The starting design was a 92-residue minibinder with four helices, and it had no well-defined position against its target, a tRNA (Cmo5U34)-methyltransferase from Planctomycetaceae. All structures and effects on binding were computed, not measured.

Target sequence: MSFNRIAPYFERLEKIAFNNQMQCCRTAFLSELPCVKKVALIGEGDGRFLVELLKENKFEKIHYIDSSEKMLELARKRLQKFSSNELSLVEFFHCDLMSESMPCQNYDLVVTNFFLDLFNEQGLKKSISKIAAACEETAIWLYADFQISSGLLPRVRSLAWMKVMYVFFRVVAKIQSRSLIDPAEILESKGFQLRALREFQRGLMKAELRQRI

Starting binder sequence: SRFDIERFASRPFDRELVKERFRDFLRLPADPGSSPEDKARAVAQVVQRLRDEGSAEARHYLYLFFLLAAAALFNGRPREALALADEIFADD

Modelled complex:
């Protein structure tokens, strides 16, 4: 059975696991984005963020990059209600960035929602370096991700289901010594400095807006 | 049946093994012999193997596995998560 059979179930599963909190996290800084020309959406999935991004009406071209043909299909279907002018802004690319190049250069905005936390350290360095090389010198990097922090312990102790999630992330971190790696240091090494941060689910998730300098 | 961490860790990684163990793992919440820490460790080992595989397919299974585990083990909705997993992994 291919991964393409399971792609349609992610929205339902996210709702069961976290209600709307993952989508709230993705869209946290959307209204704060400037008008820019070229946008890369990487590993975005079934188009739920793309729909919200298009409503901002701030962008000239959006490259939607995903390694799953089924995710690209779901994203296209979600856009069927949009006008031809709005749809002309979006171009879809079937691309795995671990083995292929970015489809274009000179991106002003890059979005990676719940994408960077899927990589080990080597994969994270490789993916960030490849994406950053395709960005303008003043590019913005917007991302949502899961995190583990020392402040999470007091908040999850009083919630039975969050306690099990905490134990899960602690064990993963211990097994790999840095298995849930915060991309902040690598992003900063590429010039992307933190401008805004917001936490969700009592610090389990964060959204960051970073500006290249 | 009971999830056997050592048996799982000793077998070569492949897609069909992940699917088989994924179904068995989602039924793990009913296992009275496993602590929450043991269940979390089993999930973490699967997560680690998927990350180390490094393929696009492995990354998608990692995301699915994490969300199903969160739904089944952590959010108090194990029946909904198991029903959805059965639907997802039904054979053609």
């Amino acid at each position: 059975m291919s991964f393409n059979r399971i792609a349609p179930y992610f929205e339902r599963l996210e709702k069961i696991a976290f209600n709307n909190q993952m989508q709230c996290c993705r869209t946290a800084f959307l209204s704060e984005l400037p008008c820019v020309k070229k946008v890369a959406l990487i590993g975005e999935g079934d188009g739920r963020f793309l729909v919200e991004l298009l409503k901002e009406n701030k962008f000239e071209k959006i490259h939607y990059i995903d390694s799953s043909e089924k995710m690209l299909e779901l994203a296209r279907k979600r856009l069927q209600k949009f006008s031809s002018n709005e749809l002309s802004l979006v171009e879809f690319f079937h691309c795995d960035l671990m083995s292929e190049s970015m489809p274009c250069q000179n991106y002003d905005l890059v979005v990676t929602n719940f994408f960077l936390d899927l990589f080990n350290e080597q994969g994270l360095k490789k993916s960030i370096s490849k994406i950053a090389a395709a960005c303008e010198e003043t590019a913005i990097w917007l991302y949502a991700d899961f995190q583990i922090s020392s402040g999470l312990l007091p908040r999850v102790r009083s919630l039975a289901w969050m306690k099990v999630m905490y134990v899960f992330f602690r064990v993963v971190a211990k097994i790999q010594s840095r298995s849930l790696i915060d991309p902040a240091e690598i992003l900063e090494s590429k010039g992307f400095q933190l401008r805004a941060l917001r936490e969700f689910q009592r610090g389990l998730m964060k959204a960051e807006l970073r500006q290249r300098i | 049946s009971r999830f056997d961490i050592e048996r799982f860790a000793s077998r070569p990684f492949d897609r069909e093994l992940v699917k088989e163990r994924f179904r068995d793992f989602l039924r793990l919440p009913a296992d009275p012999g496993s602590s929450p820490e043991d269940k979390a460790r089993a999930v973490a080992q699967v997560v680690q193997r998927l990350r180390d595989e490094g393929s696009a397919e492995a990354r998608h299974y990692l995301y699915l596995f994490f969300l199903l585990a969160a739904a089944a083990l952590f959010n108090g909705r194990p029946r909904e998560a198991l029903a959805l997993a059965d639907e997802i992994f039904a054979d053609d």

## Mutant 1: E37L

E37L, in binder helix 2, left predicted binding about the same. The leucine lay against target V167, a reasonable hydrophobic pairing that brought no clear advantage. The starting design remained the current lead.

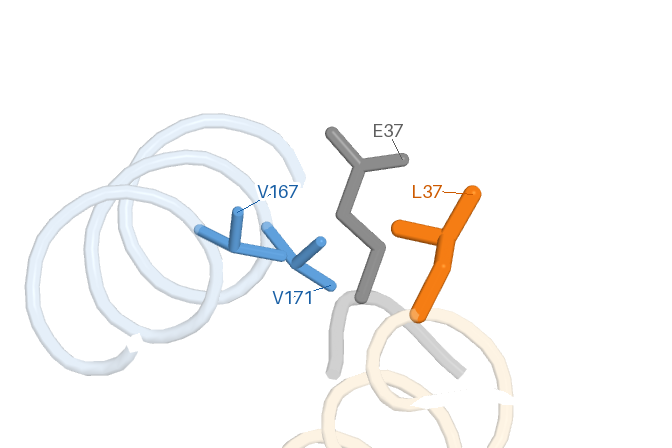
E37L near target V167 and V171, with the old side chain gray, the new one orange and target residues blue. Each close-up shows one of several predicted models, with close polar atoms joined by dashes; the text counts only contacts that most of the models share.

## Mutant 2: I88F

With I88F in helix 4, predicted binding was weaker, and the mutation was dropped. The binder had no reliable placement with either isoleucine or the larger aromatic ring, so contacts could not explain the loss.

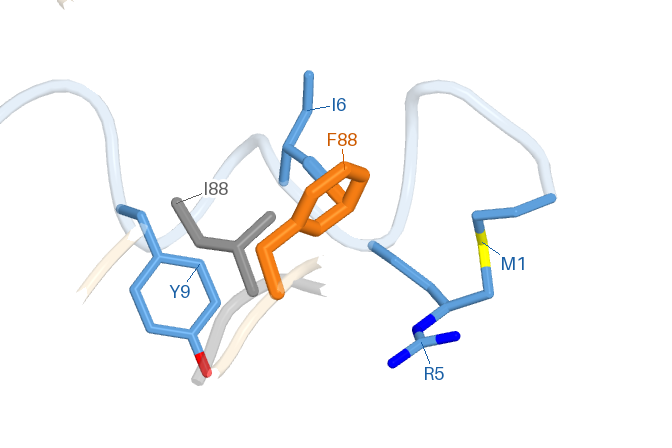
I88F with target M1, R5, I6 and Y9.

## Mutant 3: L68Y

L68Y, in helix 3, was predicted to destabilize the complex and was discarded. Tyrosine added bulk and a hydroxyl, but the binder's position stayed too uncertain to say whether either mattered.

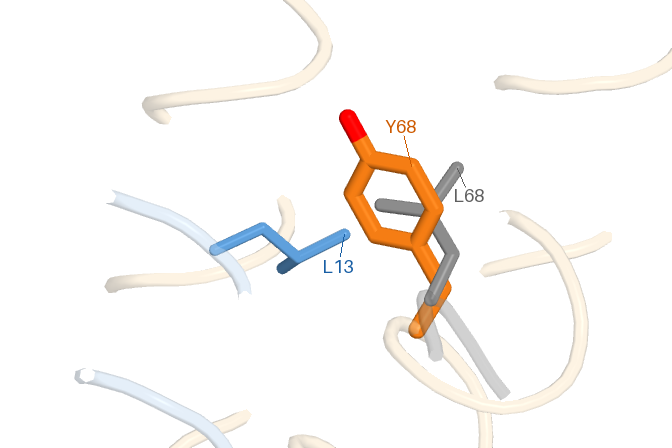
L68Y near target L13.

## Mutant 4: E87S

E87S in helix 4 also gave weaker predicted binding, so the glutamate stayed. Serine removed a negative charge and shortened the side chain, though without a settled pose no particular contact could be blamed.

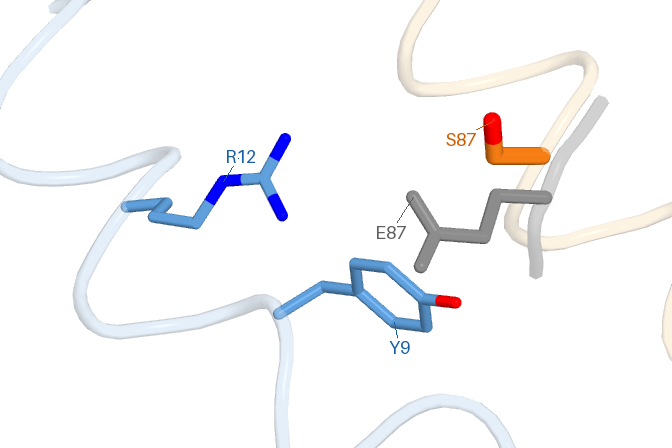
E87S with target Y9 and R12.

## Mutant 5: L73I

L73I in helix 3 made little difference to predicted binding and was not kept. The isoleucine touched target M162 and M165, but offered much the same nonpolar chemistry as leucine.

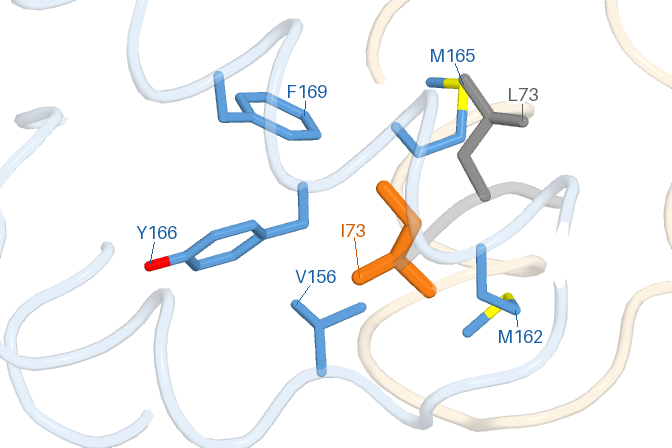
L73I near target M162 and M165, with the old binder superposed on the new pose.

## Mutant 6: F66R

F66R, in helix 3, was predicted to stabilize the complex, and this mutant became the current lead. The previously unsettled binder now had a defined pose, its arginine forming a salt bridge with target D117 and resting against target F146. Arginine probably suited the site because it could pack against a ring while also pairing with an acid, which phenylalanine could not do.

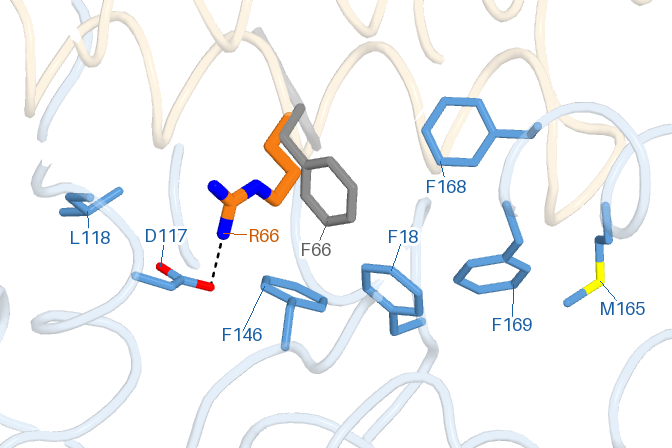
F66R among target F18, D117, L118 and F146.

## Mutant 7: H60Y

The modelled interface improved with H60Y in helix 3, which was carried forward. Histidine had contacted target F3 and S68 and hydrogen-bonded to S67. Tyrosine kept that packing, extended it to target F10 and M71, and hydrogen-bonded to target D66 instead. The longer aromatic side chain seemed a better fit for this partly hydrophobic, partly polar site.

Elsewhere, binder D92 gained a salt bridge with target R5, and binder R66 traded its contact with target F146 for a hydrogen bond to the D117 backbone.

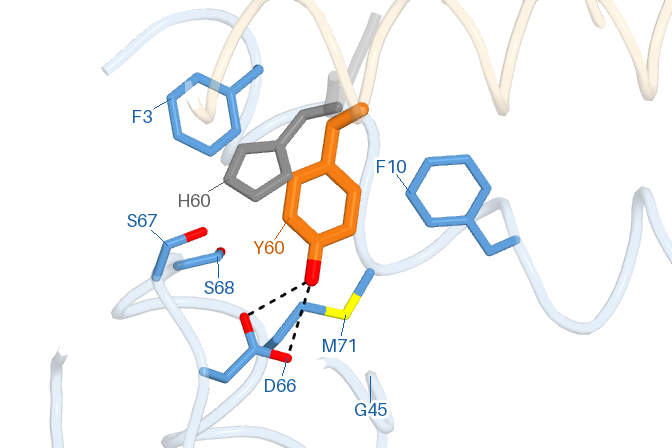
H60Y with target F3, F10, D66, S67, S68 and M71.

## Mutant 8: P29L, A72F, P78E

Together, P29L in helix 1, A72F in helix 3 and P78E in helix 4 left predicted binding essentially unchanged and were not adopted. The original residues had all touched target W161, and P29 also V164, whereas their replacements made no lasting contact. Either that patch was dispensable, or gains elsewhere compensated, such as a hydrogen bond from binder Y63 to target R26.

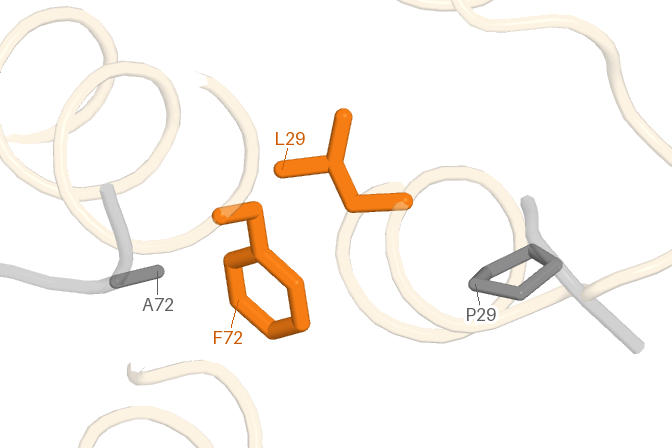
P29L and A72F, with the old binder superposed on the new pose and no target residue near enough to draw.

## Mutant 9: R21M, A44E, N75Q

Combining R21M in helix 1, A44E in helix 2 and N75Q in helix 3 made predicted binding stronger, and all three entered the current lead. Position 21 had no persistent target contact before or after. Alanine 44 had touched target V172, whereas glutamate formed a salt bridge with target R178. The longer amide at 75 stayed against target A17 and moved its hydrogen bond from the backbone of I16 to that of A17.

Binder Y63 and E87 also gained hydrogen bonds to target R26 and Y9, respectively, while binder Q48 and R66 lost theirs to target S179 and D117. The new charge pair was a plausible contributor, but no mutation was tested alone.

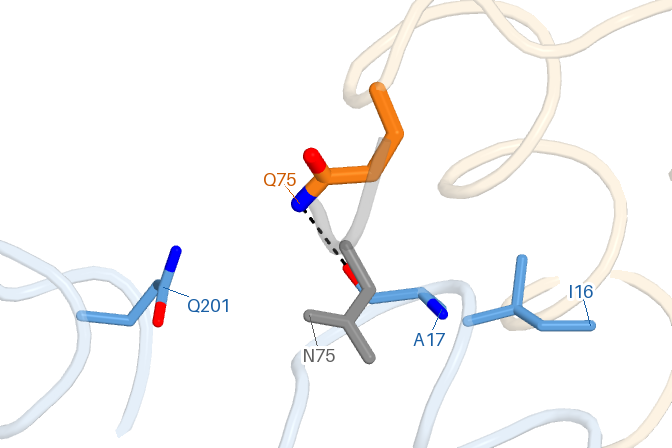
N75Q near target I16, A17 and Q201, with the old binder superposed on the new pose.

## Mutant 10: R59H

Predicted binding held steady with R59H in helix 3, and the current lead stood. Histidine preserved the packing against target L118 and F119 but lost arginine's salt bridge to D96, suggesting that this charge pair contributed little.

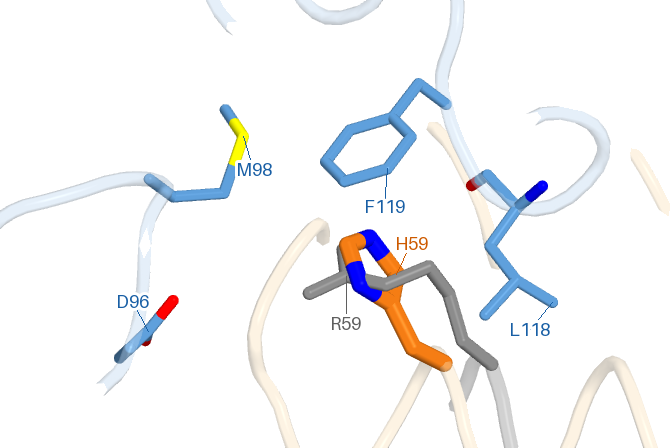
R59H with target D96, M98, L118 and F119.

## Mutant 11: A40E, Y60F, A69G

With A40E in helix 2 and Y60F and A69G in helix 3, the modelled interface deteriorated sharply, and the set was rejected. Lacking the hydroxyl, binder F60 lost the hydrogen bond to target D66 and the packing against F10, S68 and M71, touching only F3 and I6. Position 40 moved from target V171 to V167 and a salt bridge with R170, while binder E44 lost its bridge to target R178.

Position 69 only grazed target F168 either way, though glycine may have loosened the helix. The missing hydroxyl was an attractive explanation, but its effect could not be separated from the others.

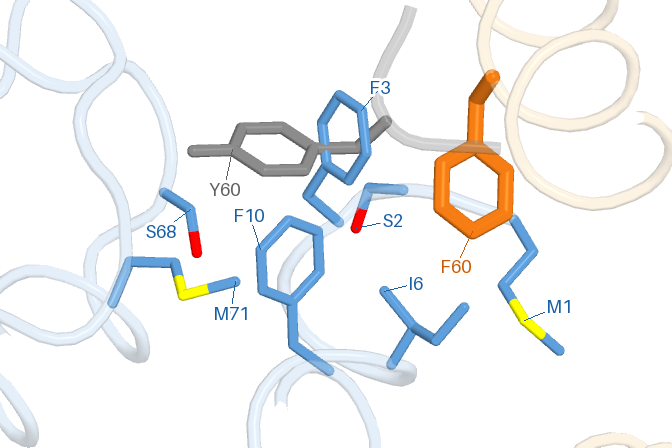
Y60F among target F3, I6, F10, S68 and M71.

## Mutant 12: L62F, Y63W, L84E

L62F and Y63W in helix 3, with L84E in helix 4, were predicted to destabilize the complex and were set aside. Position 62 stayed on target L118. Tryptophan 63 retained target F10 but lost tyrosine's packing against M22 and F114 and its hydrogen bonds to E14 and R26. Glutamate 84 kept target L13, adding I16 and a salt bridge with R12. The bulkier rings may have disturbed the seating of helix 3, since binder L67 also lost target M22.

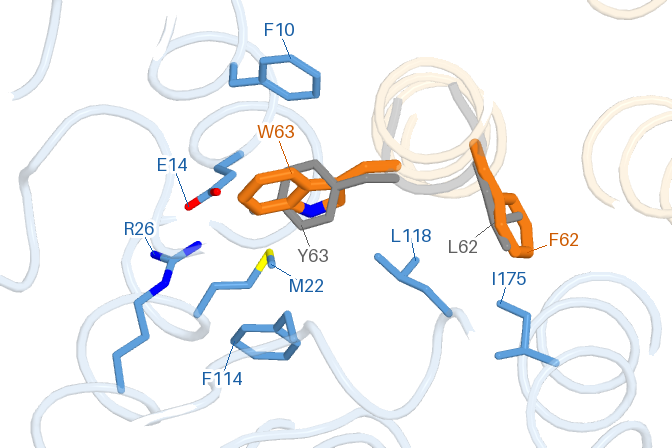
Y63W and L62F with target F10, E14, M22, R26, F114 and L118.

## Mutant 13: A56L

A56L in helix 3 had no appreciable effect on predicted binding and was not retained. Alanine had only brushed target S67 and D96, whereas leucine packed against target F3 and S67. Extra contact here apparently counted for little.

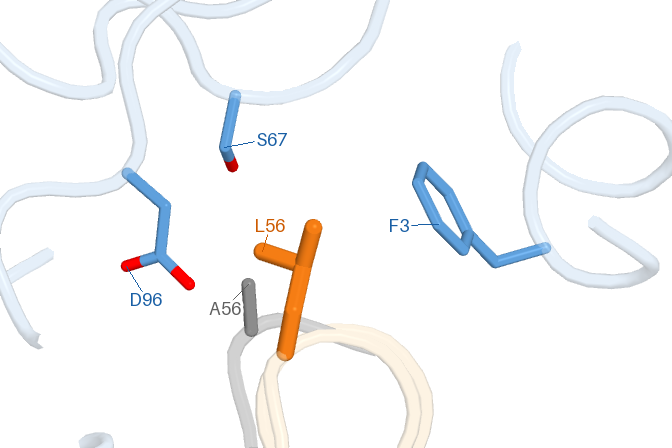
A56L with target F3, S67 and D96.

## Mutant 14: Y63H

After Y63H in helix 3, predicted binding was about level with the current lead, which kept its tyrosine. Histidine held on to target F10 alone, giving up M22, F114 and the hydrogen bonds to E14 and R26. The contacts did not explain this tolerance, which cautioned against blaming mutant 12 on the same losses.

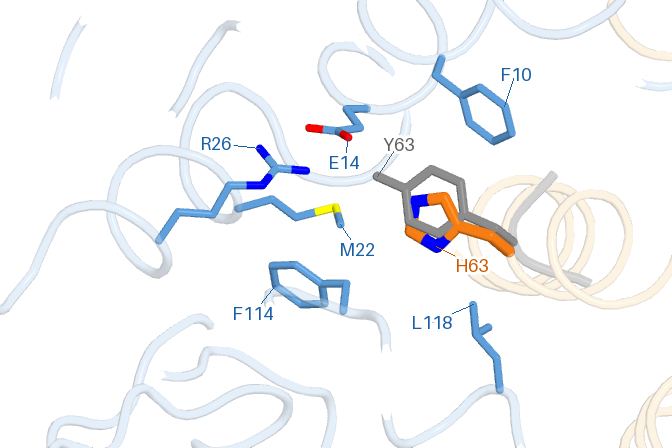
Y63H with target F10, E14, M22, R26 and F114.

## Mutant 15: R51F, R59K, L62W

R51F in helix 2, with R59K and L62W in helix 3, made predicted binding far weaker, and none was kept. Arginine 51 had hydrogen-bonded to the target D117 backbone and lain against F119 and N120. Phenylalanine lost that bond and contacted target L118, F119 and I175. Lysine 59 kept target L118 but lost D96 and F119, while tryptophan 62 reached beyond target L118 to V171 and I175.

Large rings sharing one patch may have displaced the binder, whose E44 and E87 lost their polar links to target R178 and Y9. The D96 bridge seemed a less likely cause, since R59H had shed it harmlessly.

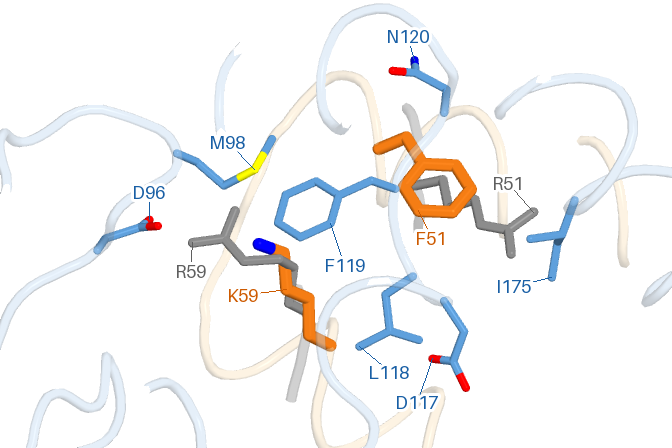
R51F and R59K with target D96, D117, L118, F119, N120 and I175.

## Mutant 16: D14T, F74Y

D14T in a loop and F74Y in helix 3 improved the modelled interface, and both joined the current lead. Threonine 14 just brushed target M1, where aspartate had made no stable contact. The ring at 74 kept target F18 but exchanged M165 and F169 for V172, Q201 and L204. Its hydroxyl may have favored the more polar surroundings near Q201, although the two mutations were not separated.

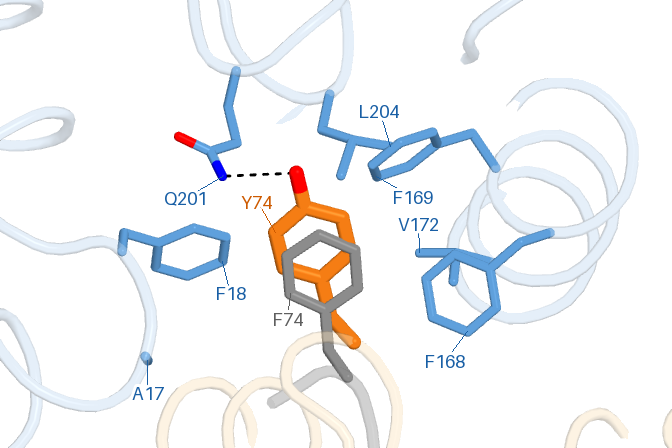
F74Y among target F18, F169, V172, Q201 and L204.

## Mutant 17: R51H, L62S, A90I

R51H in helix 2, L62S in helix 3 and A90I in the terminal loop were predicted to destabilize the complex and were dropped. In the current lead, binder R51 now formed a salt bridge with target D117 and hydrogen bonds to the backbones of D117, F119 and S179. Histidine, probably too short to replace it, only skimmed that region. Serine 62 largely lost leucine's packing on target L118, and position 90 went from no regular contact to grazing target R5. Binder E37 also lost its salt bridges to target K174 and R178.

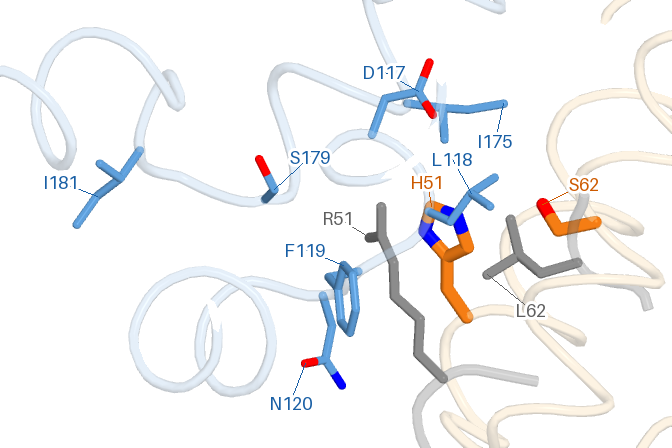
R51H and L62S with target D117, L118, F119, N120 and S179.

## Mutant 18: A56S, L67V, Y74F

With A56S, L67V and Y74F, all in helix 3, predicted binding was weaker, so the current lead stayed. Position 56 remained marginal to target S67 and D96. The shorter valine 67 kept target L13, E14 and M22 but lost F18. Phenylalanine 74 contacted target F168 and L204, losing F18, V172 and Q201. This was consistent with a preference for tyrosine at 74, though the other mutations could have contributed.

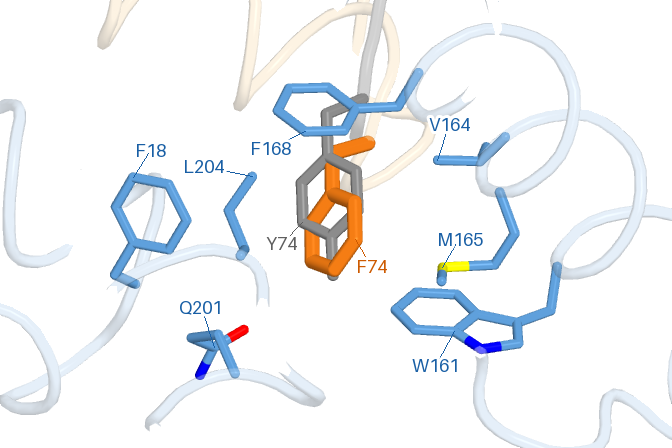
Y74F with target F18, F168, Q201 and L204.

## The final design

The best design was mutant 16, carrying D14T, R21M, A44E, H60Y, F66R, F74Y and N75Q. Its predicted binding was far stronger than that of the start, and its modelled interface was well defined.

Final binder sequence: SRFDIERFASRPFTRELVKEMFRDFLRLPADPGSSPEDKARAVEQVVQRLRDEGSAEARYYLYLFRLLAAAALYQGRPREALALADEIFADD

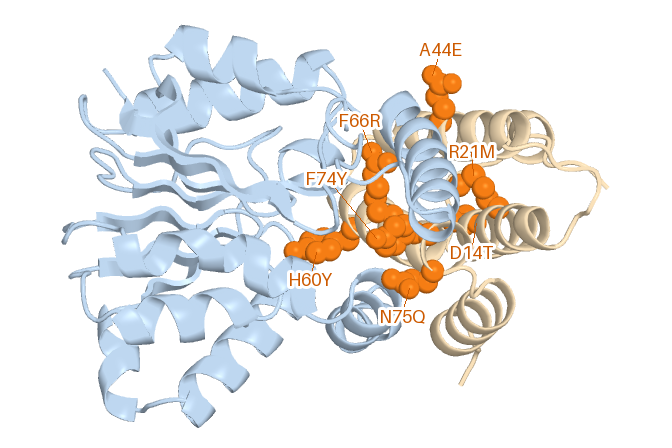
The final complex, with the target pale blue, the binder pale orange and side chains that differ from the start as orange spheres.

## What this target wants

The predictions favored an interface centered on binder helix 3. The clearest evidence, from single mutations, supported arginine at 66, paired with target D117, and tyrosine at 60, packed among target F3, F10 and M71 and bonded to D66. Combined mutations suggested arginine at 51 for the target backbone around D117, leucine at 62 against target L118, and leucine at 67 with tyrosine at 74 over target F18. On the flanks, binder E37 and E44 met the target's basic K174 and R178 patch, binder Q75 bonded to the target A17 backbone, and binder E87 and D92 paired with target R12 and R5.

Histidine at 59 or 63 and leucine at 56 were tolerated without benefit. The predictions disfavored I88F, L68Y and E87S in the starting design, and later the combinations that replaced R51, removed the hydroxyl at 60 or 74, or put an aromatic ring or serine at 62. Overall, they favored side chains that combined packing with a well-placed polar group over added hydrophobic bulk alone.